The target was UPF0303 protein BamMC406_1480 from Burkholderia ambifaria.

Target sequence: MDIAHDLQSIGAQEQALVFPHFDPARAWALGNRMHALATARGHAIAIDIVTFGQPLFYAALAGATPDNADWVRRKRNVVAHFRRSSYAIGLRMQQAGASLADKHGLPLSDYSPHGGSFPLTVAGAGVIGSITASGLPQRADHEFVVEALCAELGQDYAALALARS

Starting binder: MNIKEEKSKFSEEFIEEVKKNFEKVDKKFPDKIKLEITENSIIFSLEGEVSKSDEFYEDFLKLSRKGNH

Predicted structure:
């Protein structure tokens, strides 16, 4: 794994995967796309879409655990704070040899810098929320969200995907 | 009450607990959320506009945790 290359790739994902507009109807459409994708692959995950301060969509597929909901909360808190994907922040901390608690005063009981939460970005408005999956290994959680966003926004996932490790 | 239920692989006991918890939130915030139970999933979604509220968010978060039973 090349952290610098992955951070560059995640930066490109965040720049490209931007909604022209977003509302509860769009969240329902994206959430159902993510649900259909997870079902087709047999993933036991939780799926979460929020704008900051307002939940829009939540799904728990069979086999997901109560821990998945808590991971979702902690991952999306990273996006809310940094306006970056939780995987990017985790990779930055790994690169710096630091923890969120030491470097930023953010307790890990409320912030999980692990892949799976991605900024919900709207053109002209910036980051207004997050799209989160939890229940796979963290790189797979991150890429699941990115793949679903690519399909929803008509972007080429093969071009935006992280390098195979 | 905004519940859509399909035949599911979840136990009757689990489904009743999910519905019970959903009903508690629906009483506080009528017609703001929808519950959908599919063959293999529990889904909660926003049906109407809600002003930013720490209480609504906390209650929805608790509901999400129970849906992962």
């Amino acid at each position: 794994m090349d952290i610098a290359h992955d951070l560059q790739s995640i930066g490109a994902q965040e720049q490209a995967l931007v909604f022209p507009h977003f509302d509860p109807a769009r969240a329902w459409a994206l959430g159902n796309r993510m649900h259909a994708l997870a079902t087709a692959r047999g993933h036991a995950i939780a799926i979460d879409i929020v704008t900051f301060g307002q939940p829009l969509f939540y799904a728990a597929l069979a086999g997901a655990t109560p821990d998945n909901a808590d991971w979702v909360r902690r991952k999306r808190n990273v996006v809310a704070h940094f306006r970056r994907s939780s995987y990017a922040i985790g990779l930055r901390m790994q690169q710096a040899g630091a923890s969120l608690a030491d470097k930023h005063g953010l307790p890990l009981s409320d912030y999980s810098p692990h892949g799976g939460s991605f900024p919900l970005t709207v053109a002209g408005a910036g980051v207004i929320g997050s799209i989160t999956a939890s229940g796979l290994p963290q790189r797979a959680d991150h890429e699941f969200v990115v793949e679903a966003l690519c399909a929803e926004l008509g972007q080429d996932y093969a071009a935006l995907a992280l390098a195979r490790s | 009450m905004n519940i859509k239920e399909e035949k599911s692989k979840f136990s009757e006991e689990f489904i009743e607990e999910v519905k019970k918890n959903f009903e508690k939130v629906d009483k506080k915030f009528p017609d703001k959320i929808k519950l959908e139970i599919t063959e293999n999933s529990i889904i909660f979604s926003l049906e109407g506009e809600v002003s930013k509220s720490d209480e609504f968010y906390e209650d929805f978060l608790k509901l999400s945790r129970k849906g992962n039973h």

Nothing here was measured experimentally; all structures and binding effects were computational predictions.

## Mutant 1

We begin with p.Leu46Ser/p.Glu47Ile/p.Gly48Glu, which scored above the starting binder and became the incumbent, the design to build on. Binder Ser46 kept leucine's backbone pairing with target Leu56, but traded packing against target Gln54 for a hydrogen bond to the backbone of neighbouring Pro55. The binder's Glu48 backbone bonded to Gln54, while Ile47 grazed target Pro24. The added hydrogen bonds may have secured the strand's end.

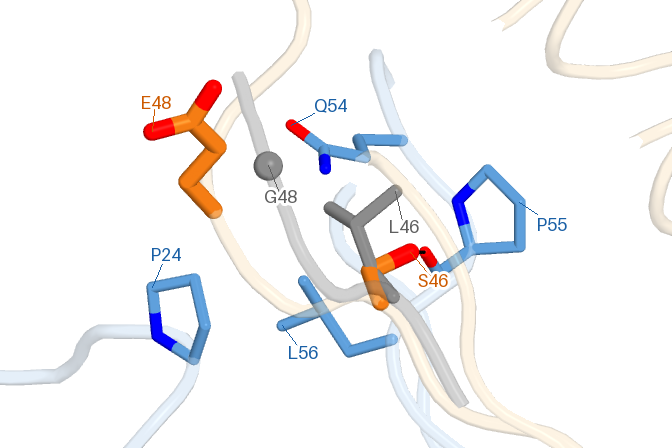
Mutations p.Leu46Ser/p.Gly48Glu, old side chains gray and new ones orange, with target Pro24, Gln54, Pro55 and Leu56 in blue. The close-ups each come from a single predicted structure, whose polar contacts are dashed; a bond that most other predictions lack is treated as absent in the text.

## Mutant 2

With p.Phe44Trp/p.Ser45Met/p.Phe56Thr, computed binding went down sharply. In the incumbent, Phe44 paired with the backbone of target Tyr58, Ser45 lay against target Trp28 and Phe57, and Phe56 met target Pro55. The mutant could not be placed reliably, leaving the cause unresolved.

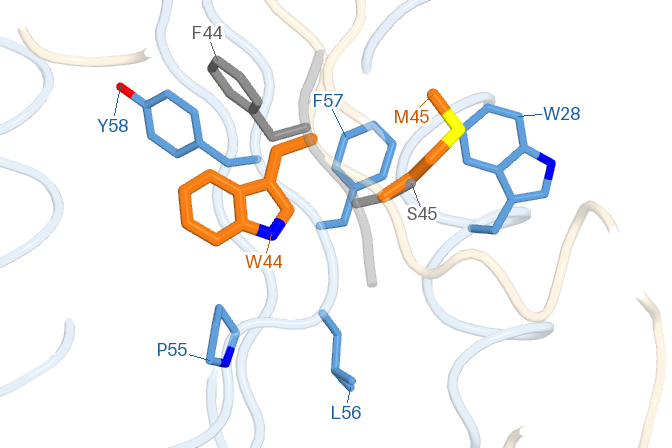
Mutations p.Phe44Trp/p.Ser45Met with target Trp28, Phe57 and Tyr58.

## Mutant 3

Next, p.Glu36Ser/p.Leu61Glu/p.Ser64Ala came out far ahead in the prediction and took over as incumbent. Binder Leu61 had only brushed target Arg76, whereas glutamate formed a salt bridge with it. The other mutated positions kept their contacts with target Trp28 and Tyr58. Charge pairing was the likeliest explanation, though no mutation was tested alone.

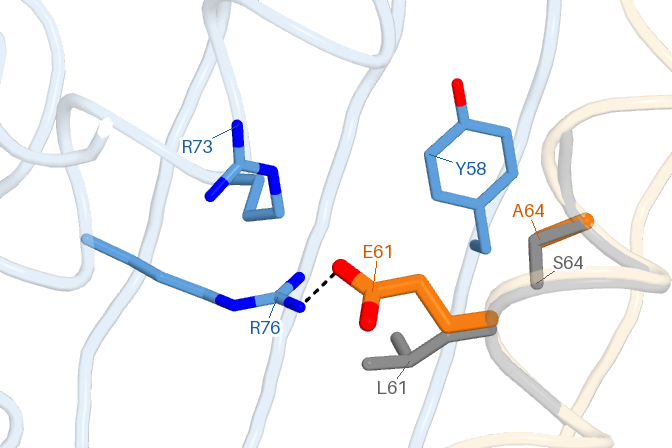
Mutations p.Leu61Glu/p.Ser64Ala with target Tyr58, Arg73 and Arg76.

## Mutant 4

The combination p.Ile43His/p.Val50Gln/p.Phe60Tyr scored far below the incumbent. Binder Ile43 had covered target His35, Phe57 and Ala59, while Val50 and Phe60 rested on target Gln54 and Pro55. Making these hydrophobic residues more polar may have spoiled their packing, but no trustworthy pose emerged to check.

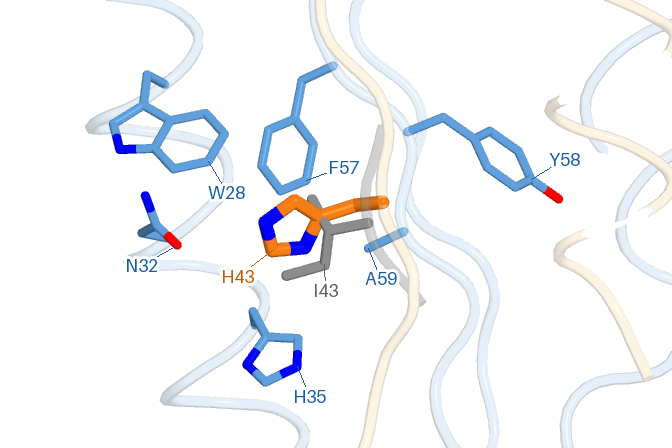
Mutation p.Ile43His with target His35, Phe57 and Ala59.

## Mutant 5

Computed binding went up slightly with p.Ser45Ala/p.Glu49Leu/p.Lys52Pro, and these mutations were kept. Binder Ala45 touched target Phe57 as well as Trp28, Leu49 replaced glutamate against target Pro24, and Pro52 made less contact than lysine with target Gly53. Nonpolar side chains plausibly suited those target rings a little better.

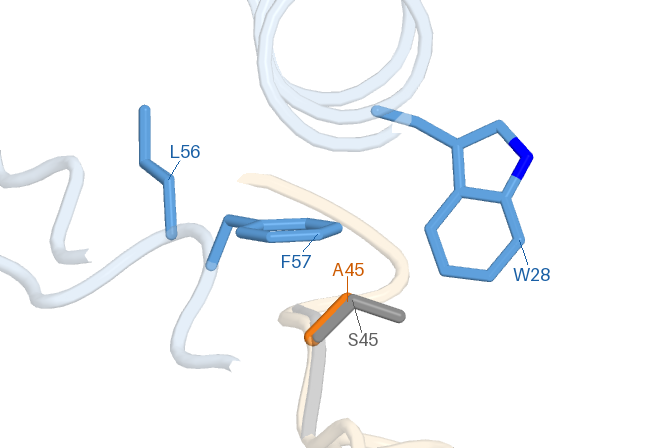
Mutation p.Ser45Ala with target Trp28, Leu56 and Phe57.

## Mutant 6

The prediction put p.Asn40Met/p.Ile43Val/p.Phe44Tyr far behind the incumbent. Binder Asn40 had hydrogen-bonded to target His35 and Thr39, a role methionine is ill equipped for. Valine also shortened a packing side chain, and tyrosine added a hydroxyl on the pairing strand. With the mutant's placement uncertain, any of these could have mattered.

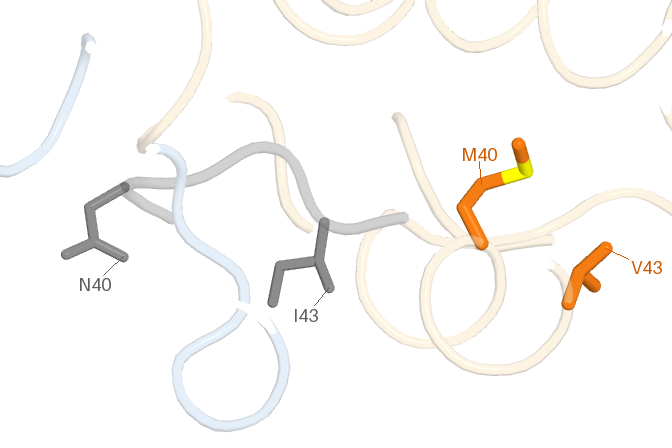
Mutations p.Asn40Met/p.Ile43Val, with the old binder superimposed on the new pose.

## Mutant 7

For p.Phe60Leu/p.Glu61Gln/p.Asn68His, computed binding went down. Binder His68 reached further than asparagine, adding contacts with target Ala60 and Ala64, and Leu60 still met target Pro55. However, Gln61 reduced the salt bridge with target Arg76 to a hydrogen bond, and some packing along target Gly53 to Pro55 disappeared. Those losses apparently outweighed the gains.

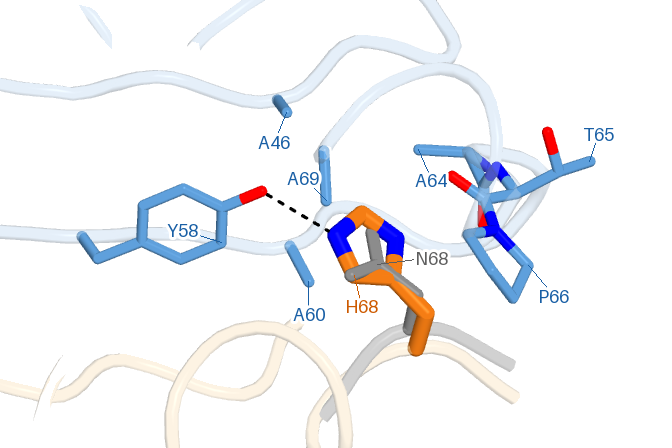
Mutation p.Asn68His with target Tyr58, Ala60, Ala64, Thr65 and Pro66.

## Mutant 8

Then p.Thr38Asn/p.Ile43Met/p.Ile47Leu scored slightly below the incumbent. Binder positions 38 and 47 remained marginal contacts. Met43 extended to target Trp28, but binder Asn40 lost its hydrogen bonds to target His35 and Thr39, perhaps because the longer side chain shifted the local fit.

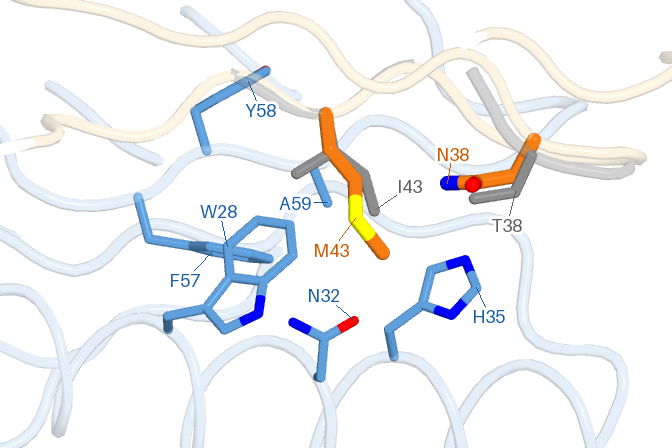
Mutations p.Thr38Asn/p.Ile43Met with target Trp28, His35 and Phe57.

## Mutant 9

On its own, p.Ile43Tyr came out far behind in the prediction. Tyrosine kept isoleucine's partners, reached target Trp28 and hydrogen-bonded to target Asn32. Meanwhile, binder Asn40 lost its bonds to target His35 and Thr39, as did binder Ser46 with target Gln54. The bulky ring seemed to gain local contacts at the expense of the strand's ends.

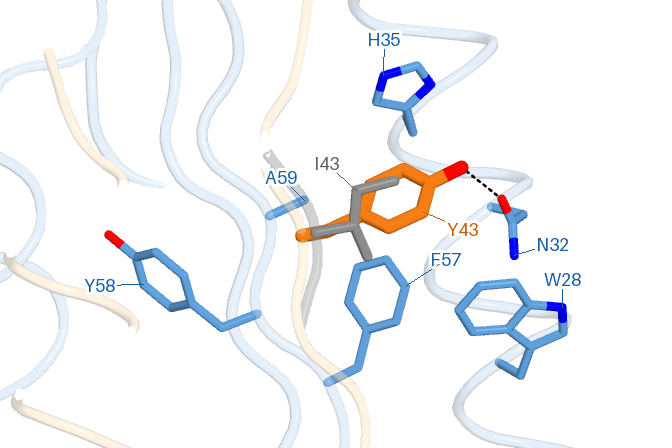
Mutation p.Ile43Tyr with target Trp28, Asn32 and His35.

## Mutant 10

The mutation p.Ser41Ala scored slightly above the incumbent and replaced it. Serine's hydrogen bond to target His35 gave way to alanine packing, and contact with target Leu61 persisted. Binder Thr38 now lay against His35 and hydrogen-bonded to it, suggesting that the histidine had found another polar partner.

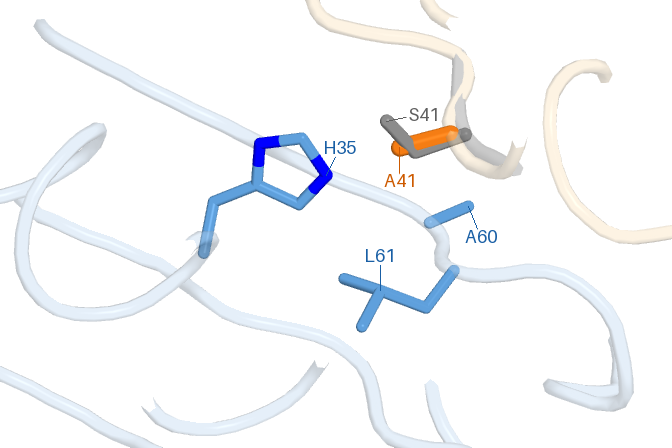
Mutation p.Ser41Ala with target His35, Ala60 and Leu61.

## Mutant 11

Computed binding went far down with p.Phe10Leu/p.Lys34Met/p.Asn68Thr. In the incumbent, Phe10 touched target Ala62, Lys34 lay against target Trp28, and Asn68 hydrogen-bonded to target Tyr58. No dependable complex was predicted, so the cost could not be traced to any one site.

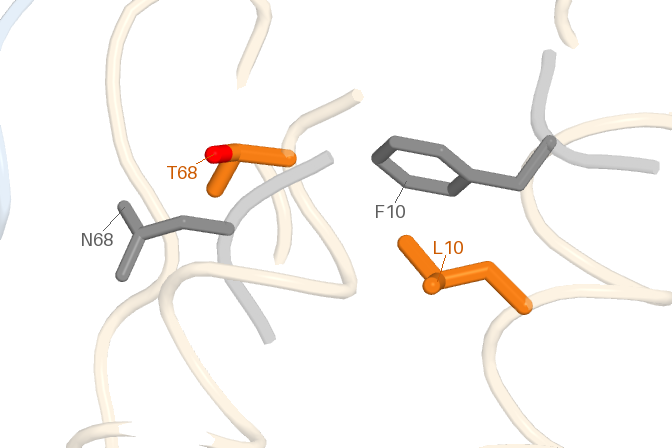
Mutations p.Phe10Leu/p.Asn68Thr, with the old binder overlaid on the new pose.

## Mutant 12

At the binder's tail, p.His69Phe scored about level with the incumbent and was not kept. The hydrogen bond to target Ala64 survived, although binder Ile43 lost contact with target His35. That bond ran between backbones, which may explain why the side chain mattered little.

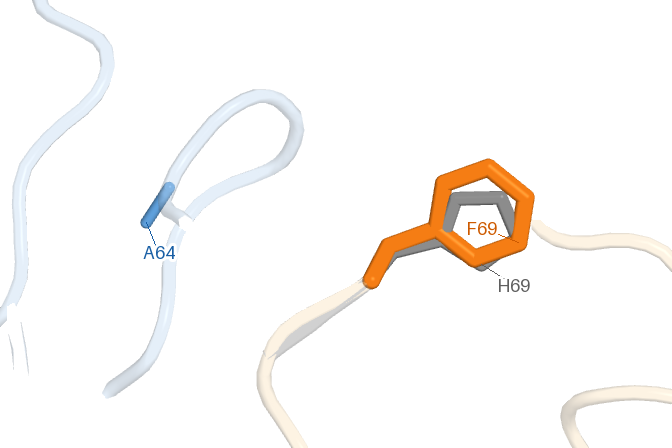
Mutation p.His69Phe with target Ala64.

## Mutant 13

The reversion p.Ala45Ser left computed binding essentially unchanged, so alanine stayed. Either residue fitted against target Trp28 and Phe57, despite some contact changes elsewhere. This suggested that alanine alone had not accounted for the small gain in mutant 5.

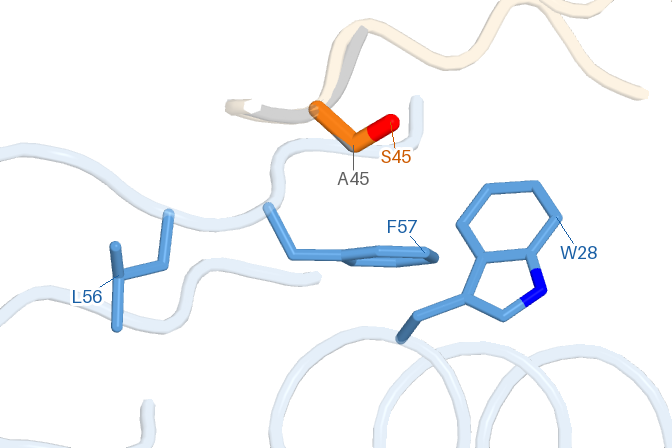
Mutation p.Ala45Ser with target Trp28, Leu56 and Phe57.

## Mutant 14

The prediction was roughly a tie for p.Ala45Gly/p.Leu49Lys/p.Asn68Ser, and the incumbent remained. Binder Gly45 only skimmed target Trp28 and Phe57, Lys49 hardly reached target Pro24, and Ser68 lacked the hydrogen bond to target Tyr58. New packing on Trp28 by binder Ser36 and Ile43 may have compensated.

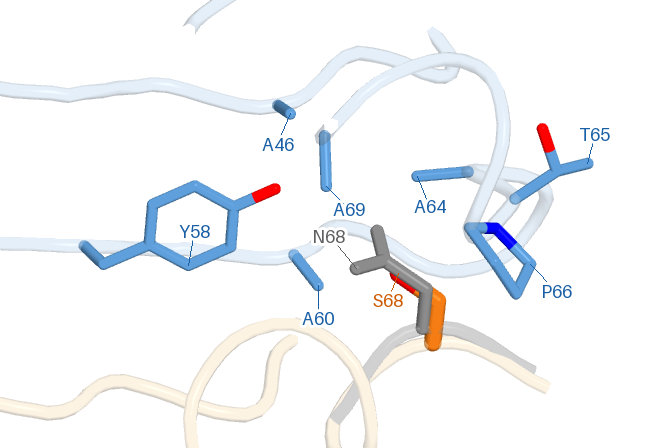
Mutation p.Asn68Ser with target Tyr58, Thr65 and Pro66.

## Mutant 15

The single mutation p.Phe44Gln scored far below the incumbent, with no reliable placement on the target. Binder Phe44 had contacted target Tyr58 only through its backbone, so interface contacts did not explain the drop. Its ring may instead have supported the binder's own core, holding the strand in position.

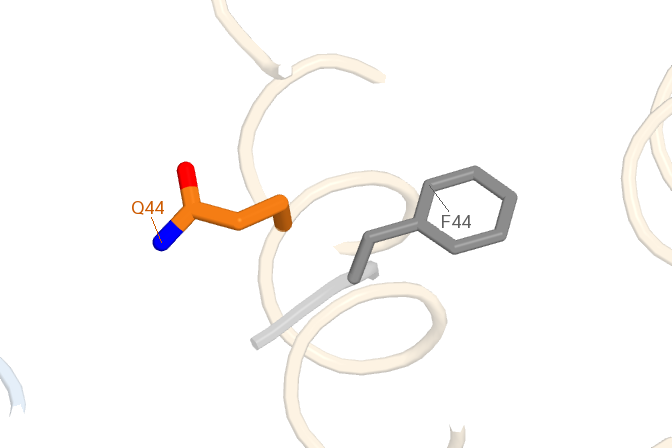
Mutation p.Phe44Gln, with the old binder superimposed on the new pose.

## Mutant 16

With p.Asp59Ala, computed binding went up, and the mutation was kept. Neither residue made lasting contact with the target, and binder Phe56 lost its packing against target Pro55, so the contacts offered no explanation. Alanine favors helices more than aspartate does and may have steadied the binder's second helix.

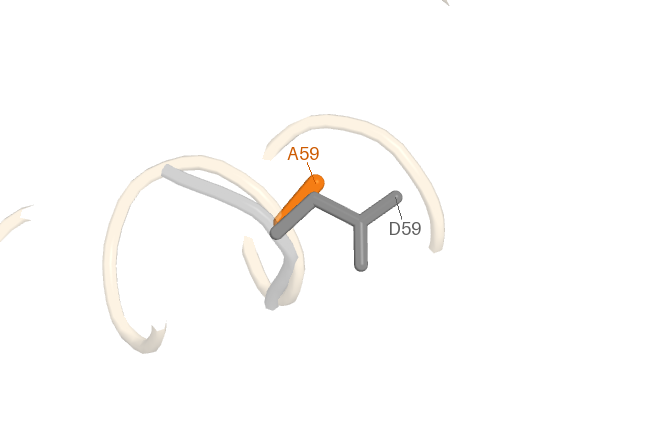
Mutation p.Asp59Ala, with no target residue near enough to draw.

## What the predictions favored

Mutant 16 was the best design overall, far ahead of the start in predicted binding. It also carried the mutations of mutants 1, 3, 5 and 10.

Final binder: MNIKEEKSKFSEEFIEEVKKNFEKVDKKFPDKIKLSITENAIIFASIELVSPSDEFYEAFEKLARKGNH

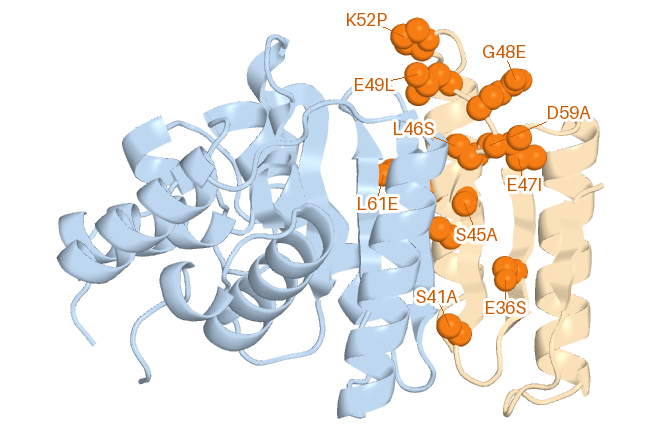
The final complex, with the target pale blue, the binder pale orange and side chains changed from the start as orange spheres.

The predictions favored a binder whose residues 40 to 46 paired, backbone to backbone, with the target from Leu56 to Ala62. Along that binder stretch, the best combination had polar Asn40 near target His35 and Thr39, small Ala41, medium-sized hydrophobic Ile43 over target Phe57 and Ala59, and Phe44. It continued with a small residue at 45, beside target Trp28, and hydrogen-bonding Ser46.

On the binder's second helix, the favored design placed aromatic Tyr57 and Phe60 against target Pro55, acidic Glu61 opposite target Arg76, Ala64 against target Tyr58, and alanine at 59, away from the interface. Several of these choices were tested only in combination, and Tyr57 was never varied.

The predictions argued most directly against tyrosine at binder position 43 and glutamine at 44, and every other mutant altering either position also came out behind. More tentatively, they disfavored neutralizing Glu61 or adding contacts at the cost of existing hydrogen bonds.